# Designing a nanobody against an FkbM methyltransferase domain

How can a binder grip a surface that mixes oily side chains, charged groups and polar backbone, when every polar group it buries gives up water? That is the problem posed by this site on a methyltransferase FkbM domain-containing protein from Verrucomicrobiota. All binding verdicts here come from assessing predicted structures, with nothing measured.

Target: MRMTCVRGHHIWPAPLTQNSVVVDAGAHRGEFSAEIIRRFGCQCHLIEANPELAKNLTVAGAASITAAALGACDGRGTLHVSENLEAAGLFNASAATTGVEVETISLATLMERLGITEIDILKLDIEGAEFELFVSTPDDVLRRIGQITVEFHDFKLYFRGRGLFENARERLIALGFICCNMAFRTHGDVLFLNPGRTGLRLWQSFYARWFARCDAKLRKSLRGQR

Starting nanobody: QVQLVESGGGSVQAGGSLRLSCAASGSLLFYNYAGWFRQAPGKEREGVAALRIADGRTYYADSVKGRFTVSLDNAKNTVYLQMNSLKPEDTALYYCAAIFNFRYSSRTSGSLVYWGQGTQVTVSA

Predicted starting complex, target first:
């Protein structure tokens, strides 16, 4: 069985069943979860910080939809949604806050709220909150995760982003995860596999660590002649 | 999770100076911006000054430009606001903020702002 790509995120599909639990953090329009449900029938929990997007999410077969920002700890934050990406607009005199208060939630609290004890796939596309999440989440909680597929945004953190990625990677490796960086020049497509939770055999672990990126790039290149 | 603790507020006569400090419990390296907001009685909270963590570029509200300076001490994980030539109009509760920019898709984005408890600045005529 090969790795597969779902909405720009690589996953290891072999251990997935209809009973597998998926947490889709940064769900947006729910496209990742919709494809996972269609292909594998998993129990998908969608997490979306934007209350308006979360309210309007309609993904057939979704197990839940939670309007919260997944992050380091429980609390509240102010969400400012804009077509422009510059936070400088928050500082103009005419830019009185139009923000919406949102709940922030830790992974441990989210799991308790959802009544889940294990996660087969954790998808993280939360735009920079990934690093603090990996620092703050207890070892015990991280060990309950089978796969973590993540888009890191370390390029937005300039000089400091590289150290933050390496710190997160080193922590997860120390917990027994195998890191598969599926992108060559960035950390925009990283997969962490927990062999103890996914049933990976030694040869599959060796393949994932050393060969999976090159094999995926080769297959994409052969298709890319289209 | 970042906890932001402001200090350095107080009372000063017009034309005076104050320096606000904001100690962060978590690394500010995880954030896109760190900065200062203020809220005067009966008014909405407004942005005062910010620093982009990636490259140190600074941003100021027009009302404070030239008088206020925001800075970051990486070693102390502390954001400062140097306030000079203070006016009675600067009287407000000043909040430290840490800001994530995030993108839901290639075209949709947002900012999540975490706040401190605030420190009072009072400028008398």
């Amino acid at each position: 069985m090969r790795m597969t790509c779902v909405r720009g995120h690589h996953i290891w599909p072999a251990p997935l069943t209809q009973n597998s639990v998926v947490v889709d953090a940064g769900a947006h329009r729910g496209e990742f979860s919709a494809e996972i449900i269609r292909r594998f029938g998993c129990q998908c929990h969608l997490i979306e910080a934007n209350p308006e997007l979360a309210k309007n999410l309609t993904v057939a077969g979704a197990a839940s939809i939670t309007a919260a920002a997944l992050g380091a700890c429980d609390g509240r934050g102010t969400l400012h949604v804009s077509e422009n990406l510059e936070a400088a607009g928050l500082f103009n005199a005419s830019a009185a806050t139009t923000g919406v208060e949102v709940e922030t939630i830790s992974l441990a609290t989210l799991m308790e709220r959802l009544g889940i004890t294990e996660i087969d796939i954790l998808k993280l596309d939360i735009e920079g909150a990934e690093f603090e999440l990996f620092v703050s989440t207890p070892d015990d909680v991280l060990r309950r995760i089978g796969q973590i597929t993540v888009e890191f945004h370390d390029f937005k953190l300039y000089f400091r982003g590289r150290g933050l990625f390496e710190n997160a990677r080193e922590r997860l490796i120390a917990l027994g995860f195998i890191c598969c960086n599926m992108a060559f020049r960035t950390h925009g497509d990283v997969l962490f596999l927990n062999p103890g939770r996914t049933g990976l055999r030694l040869w599959q672990s060796f393949y994932a660590r050393w060969f999976a990126r090159c094999d995926a790039k080769l297959r994409k290149s052969l298709r890319g002649q289209r | 999770q970042v906890q932001l603790v402001e200090s350095g507020g107080g009372s000063v006569q017009a034309g005076g100076s104050l320096r606000l400090s904001c100690a962060a419990s978590g690394s500010l390296l995880f954030y896109n911006y760190a900065g200062w907001f203020r809220q005067a009685p009966g008014k909405e909270r407004e942005g005062v000054a910010a620093l982009r963590i990636a490259d140190g570029r600074t941003y100021y509200a027009d009302s404070v430009k030239g008088r206020f300076t925001v800075s970051l001490d990486n070693a102390k994980n502390t954001v400062y606001l140097q306030m000079n030539s203070l006016k009675p109009e600067d009287t407000a509760l000043y909040y430290c903020a840490a800001i994530f920019n995030f993108r839901y898709s290639s075209r949709t984005s947002g900012s999540l702002v975490y706040w401190g408890q605030g420190t009072q600045v009072t400028v008398s005529a």

Numbering is sequential along each chain, without antibody conventions. Substitutions are always in the nanobody, whose binding loops are CDR1, CDR2 and CDR3. Each mutant is made from and compared with the template, the best design so far. The starting template has no reliable docked position, so its contacts are unknown.

## Mutant 1

Problem: In CDR3, what follows from Asn101 to Gln and Leu112 to Thr?

Solution: The pair is predicted to impair binding and is dropped. Placement stays uncertain, so contacts cannot explain why.

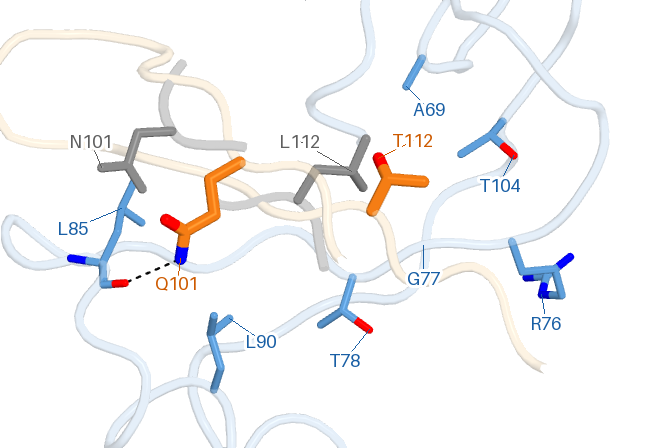
Asn101 to Gln and Leu112 to Thr with target Thr78 and Leu90 (old side chains gray, new orange, target blue). Here and below, any dashes link polar atoms that lie close in one sampled model; the text counts only contacts that most of the models share.

## Mutant 2

Problem: Does CDR3 benefit from Asn101 to Phe with Tyr104 to Ser?

Solution: Predicted binding is about the same, so the template stays. Moving the aromatic ring yields no dependable pose.

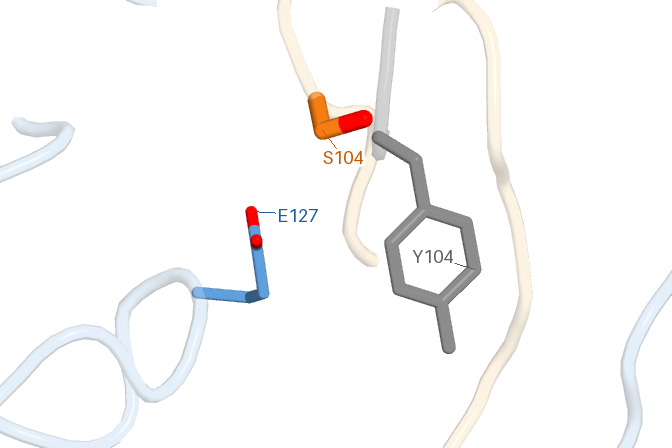
Tyr104 to Ser with target Glu127, the old binder overlaid on the new pose.

## Mutant 3

Problem: How do Tyr104 to Lys and Leu112 to His, both in CDR3, fare?

Solution: They are predicted to impair binding and are discarded. Docking remains unresolved.

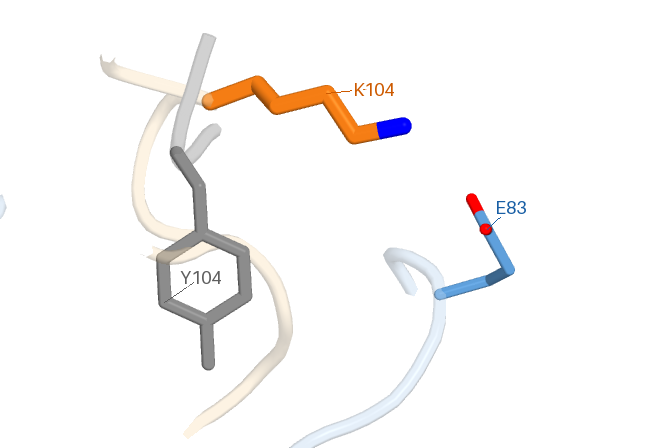
Tyr104 to Lys with target Glu83, the old binder overlaid on the new pose.

## Mutant 4

Problem: What about Tyr31 to Gly in CDR1 and Tyr59 to Phe in CDR2?

Solution: Removing a ring and a hydroxyl barely alters predicted binding or settles the pose. Neither substitution is kept.

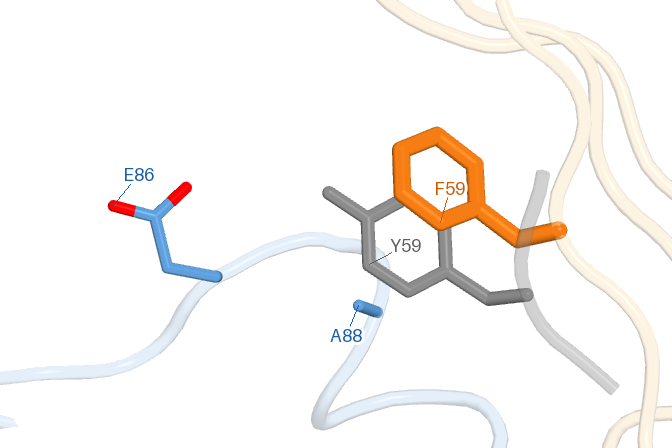
Tyr59 to Phe with target Glu86 and Ala88.

## Mutant 5

Problem: What happens when CDR3 takes Phe102 to His and Leu112 to Asn?

Solution: This more polar pair is predicted to impair binding and is rejected. No trustworthy contacts emerge.

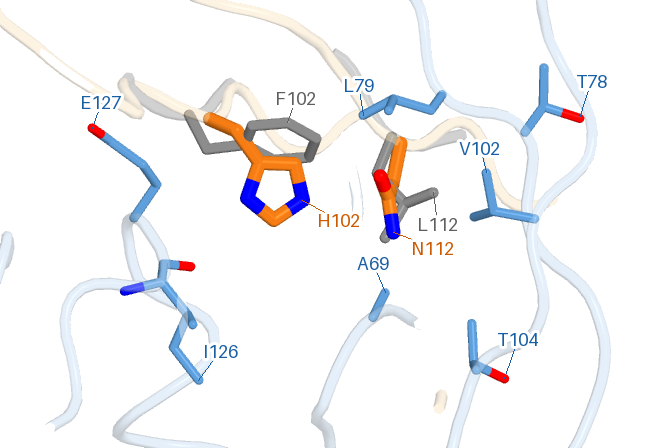
Phe102 to His and Leu112 to Asn with target Leu79, Ile126 and Glu127.

## Mutant 6

Problem: Do Tyr33 to His in CDR1 and Ile53 to Asn in CDR2 matter?

Solution: Predicted binding hardly moves, and the template stands. The pose is still doubtful.

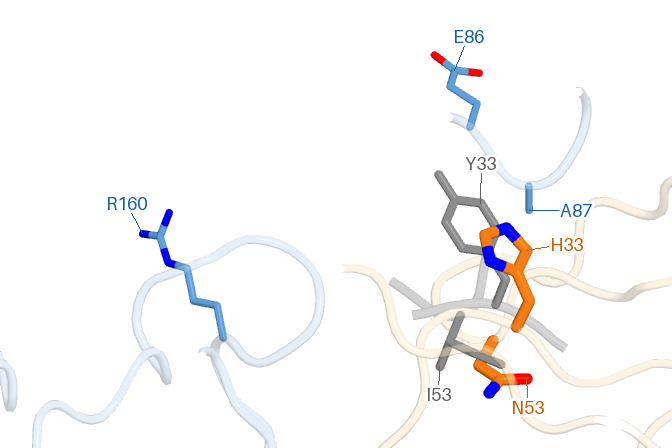
Tyr33 to His and Ile53 to Asn with target Glu86, Ala87 and Arg160.

## Mutant 7

Problem: How does CDR3 respond to Ser111 to Pro and Leu112 to Ile?

Solution: The prediction is essentially unchanged, so neither stays. Placement remains uncertain, but unlike the polar replacements at 112, isoleucine accompanies no loss, hinting at a hydrophobic preference.

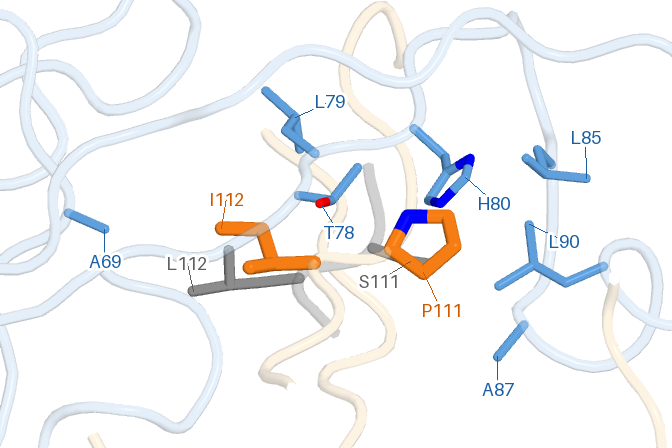
Ser111 to Pro and Leu112 to Ile with target Thr78, Leu79 and His80.

## Mutant 8

Problem: What comes of Phe30 to Pro in CDR1 and Arg103 to Met in CDR3?

Solution: Together they are predicted to impair binding and are set aside. Without a credible pose, the cause is unknown.

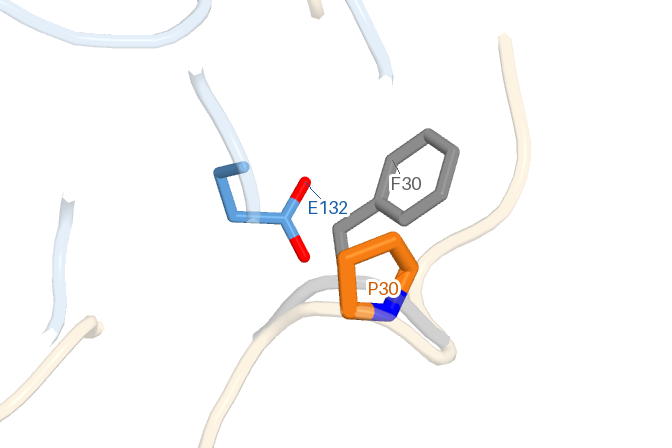
Phe30 to Pro with target Glu132, the old binder overlaid on the new pose.

## Mutant 9

Problem: What do Thr108 to Ile and Gly110 to Tyr do in CDR3?

Solution: They are predicted to improve binding, and this mutant becomes the template. A credible pose appears: Tyr110 lies against target Asn50, Leu79 and Val81 and hydrogen-bonds to Asn50, while Ile108 grazes Val81 and Ser82. The added nonpolar surface may anchor the loop, though neither substitution is tested alone.

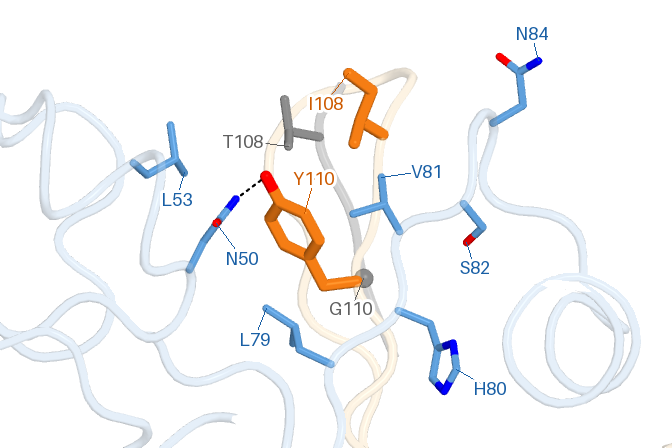
Thr108 to Ile and Gly110 to Tyr with target Asn50, Leu79, Val81 and Ser82.

## Mutant 10

Problem: CDR3 residues Ser111 and Val113 form backbone hydrogen bonds with target His80 and Thr78, respectively. What follows from Ser111 to Ala and Val113 to Leu?

Solution: The pair is predicted to improve binding and is carried forward. Both bonds persist, and Leu113 reaches target His80 and Leu90, plausibly adding cover beside the paired strands. Nanobody Phe37 and Ala50 now meet target Phe91, which Tyr59 leaves.

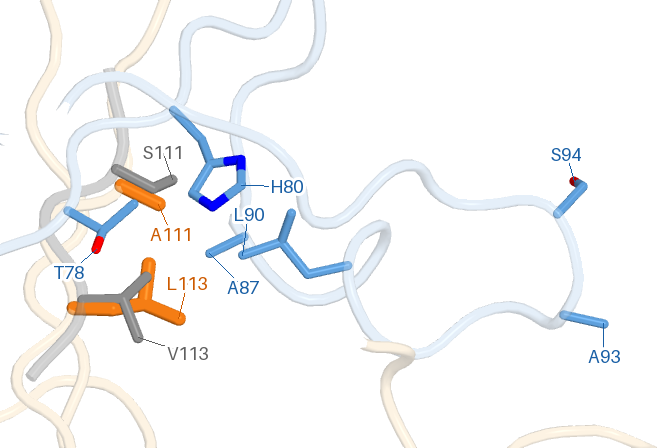
Ser111 to Ala and Val113 to Leu with target Thr78, His80 and Leu90.

## Mutant 11

Problem: Ala54 in CDR2 rests on target Leu157, and Phe102 in CDR3 on Glu127. How do Ala54 to Asp and Phe102 to Gly fare?

Solution: Both are adopted, as the mutant is predicted to improve binding. The Asp54 backbone hydrogen-bonds to target Arg160, and Gly102 only brushes Glu127. Nanobody Tyr104 gains a hydrogen bond to target Glu48, and Arg107 pairs backbones with Asn84, although Tyr110 leaves Asn50. Removing the ring may let CDR3 reseat.

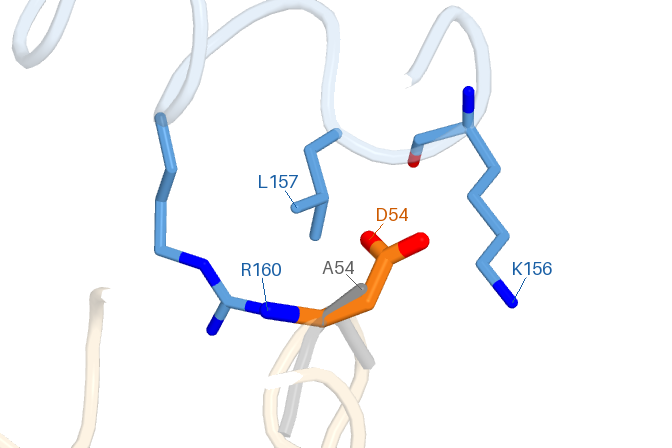
Ala54 to Asp with target Leu157 and Arg160.

## Mutant 12

Problem: Tyr31 in CDR1 touches and hydrogen-bonds to target Glu132. Ser109 in CDR3 pairs backbones with Ser82 and contacts Asn84 and Leu85. What of Tyr31 to Arg with Ser109 to Thr?

Solution: This mutant is predicted to impair binding severely, so the template stays. Arg31 forms a salt bridge with target Glu132, and Thr109 adds hydrogen bonds to the Ser82 and Leu85 backbone. However, nanobody Phe30 loses target Val135, and Asp54 its Arg160 bond. The new polar links may not repay lost packing and displaced water.

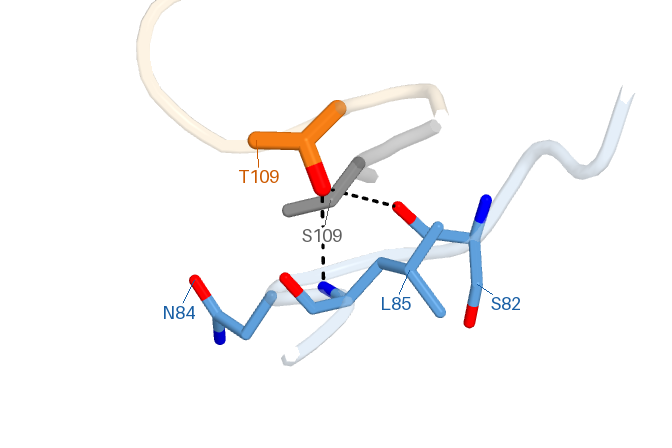
Ser109 to Thr with target Ser82, Asn84 and Leu85.

## Mutant 13

Problem: Asp54 bonds through its backbone to target Arg160, and Gly102 skims Glu127. What results from Asp54 to Gln and Gly102 to Phe?

Solution: The combination is predicted to impair binding and is dropped. Gln54 contacts target Leu157 and Tyr158, hydrogen-bonding to their backbone, and Phe102 covers Glu127 again. Nanobody Tyr110 regains its bond to target Asn50, but Tyr104 loses Glu48 and Val81. This reversal suggests that a ring at 102 hinders Tyr104.

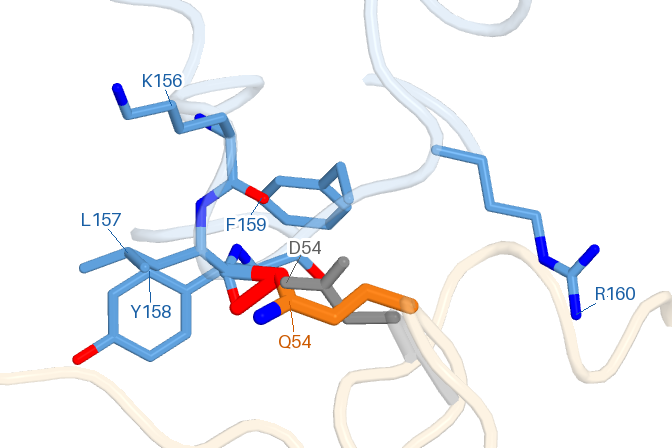
Asp54 to Gln with target Leu157, Tyr158 and Arg160.

## Mutant 14

Problem: In CDR3, Phe100 sits on target Gly128 and Ala129, while Ser109 bonds to Ser82 and touches Asn84 and Leu85. What do Phe100 to Leu and Ser109 to Gly bring?

Solution: The smaller residues are predicted to improve binding and join the template. Leu100 retains target Ala129, and Gly109 keeps only the Ser82 backbone bond. Nanobody Asp54 loses its bond to target Arg160. Lost contacts cannot explain the gain, but reduced crowding might.

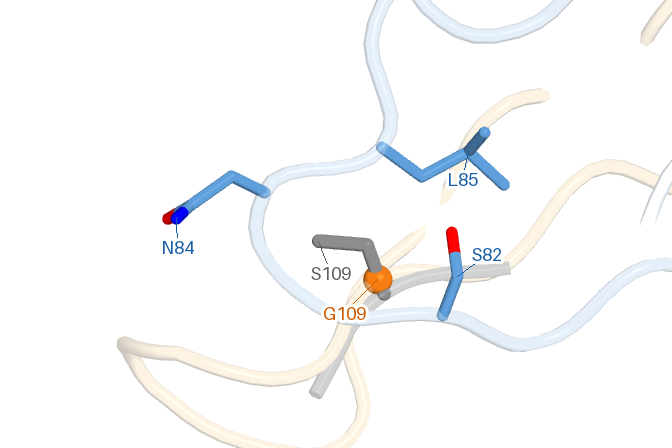
Ser109 to Gly with target Ser82, Asn84 and Leu85.

## Mutant 15

Problem: Tyr33 in CDR1 contacts target Ala87, and Leu112 in CDR3 lies on Gly77 and Leu79. How do Tyr33 to Phe and Leu112 to Lys fare?

Solution: They are predicted to impair binding sharply and are discarded. Phe33 touches target Ala87 and Ala88. Lys112 keeps Leu79 and hydrogen-bonds to the Ile126 backbone, while nanobody Tyr104 loses its bond to target Glu48. Partly burying a charge is a likely cost, consistent with the earlier polar replacements at 112, though none is isolated.

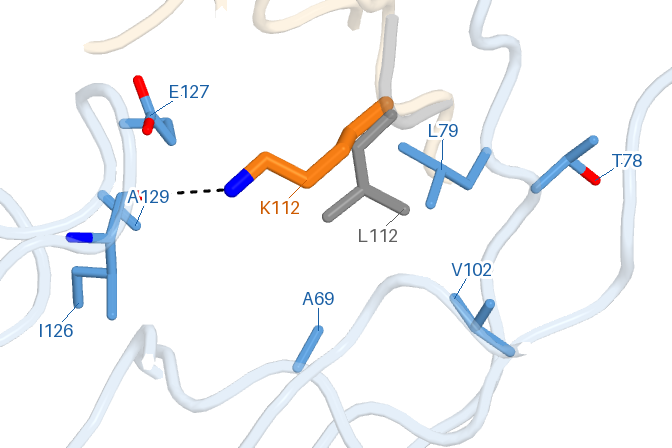
Leu112 to Lys with target Leu79, Ile126 and Glu127.

## Mutant 16

Problem: Leu29 in CDR1 grazes target Leu164, and Arg103 in CDR3 grazes Glu127. Do Leu29 to Val and Arg103 to Lys matter?

Solution: Predicted binding holds level, and the template is retained. Val29 settles against target Leu164, while Lys103 skims Glu127 and Lys156. These peripheral positions apparently tolerate similar chemistry.

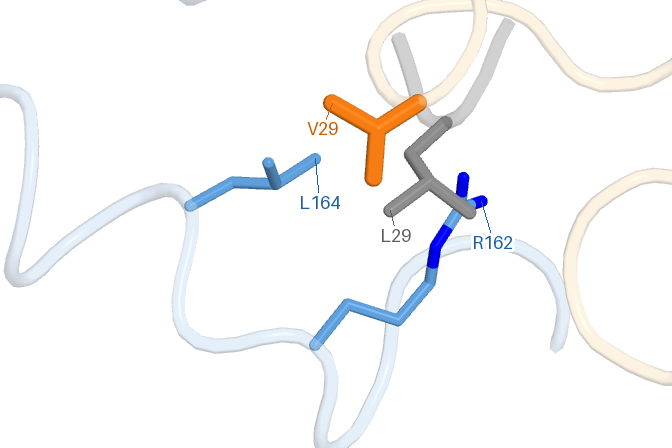
Leu29 to Val with target Arg162 and Leu164.

## Mutant 17

Problem: Arg52 in CDR2 has no lasting target contact, and Ile99 in CDR3 touches target Leu90. What follows from Arg52 to Lys and Ile99 to Val?

Solution: Little changes in predicted binding, so neither is kept. Lys52 remains unengaged, Val99 meets target Phe91, and nanobody Phe37 takes up Leu90. One hydrophobic contact seems to replace another.

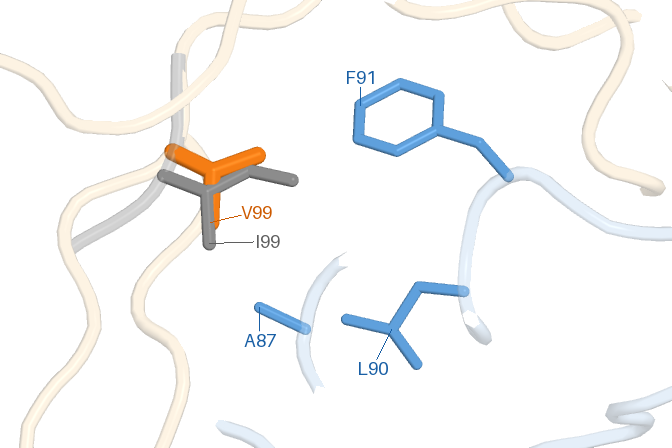
Ile99 to Val with target Leu90 and Phe91.

## What the target wants

Mutant 14 is best overall, with a confidently modelled interface and far better predicted binding than the start. It carries Asp54, Leu100, Gly102, Ile108, Gly109, Tyr110, Ala111 and Leu113.

Final nanobody: QVQLVESGGGSVQAGGSLRLSCAASGSLLFYNYAGWFRQAPGKEREGVAALRIDDGRTYYADSVKGRFTVSLDNAKNTVYLQMNSLKPEDTALYYCAAILNGRYSSRIGYALLYWGQGTQVTVSA

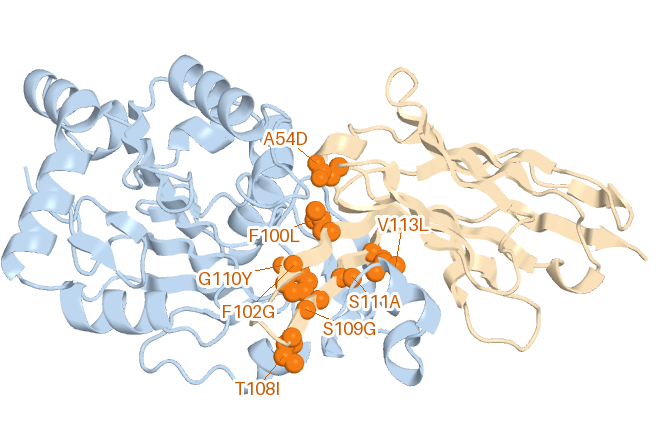
The final complex, target pale blue and nanobody pale orange, with side chains that differ from the start as orange spheres.

The predictions favor a CDR3 that runs along the target's strand, with nanobody positions 107, 109, 111 and 113 pairing backbones with target Asn84, Ser82, His80 and Thr78. Small residues suit 102, 109 and 111, and leucine suits 100 and 113. Nanobody Tyr110 and Leu112 cover target Leu79, Tyr104 offers a hydroxyl to Glu48, and Arg107 a positive charge to Glu83.

Elsewhere, nanobody Phe30 supplies a hydrophobic ring for target Phe131, Val135 and Leu164, Tyr31 hydrogen-bonds to Glu132, and Asp54 rests against Leu157 and Tyr158.

With the caveat that every substitution comes paired, the predictions argue against polar or charged residues at 112, a ring at 102, and trading packing for extra polar bonds.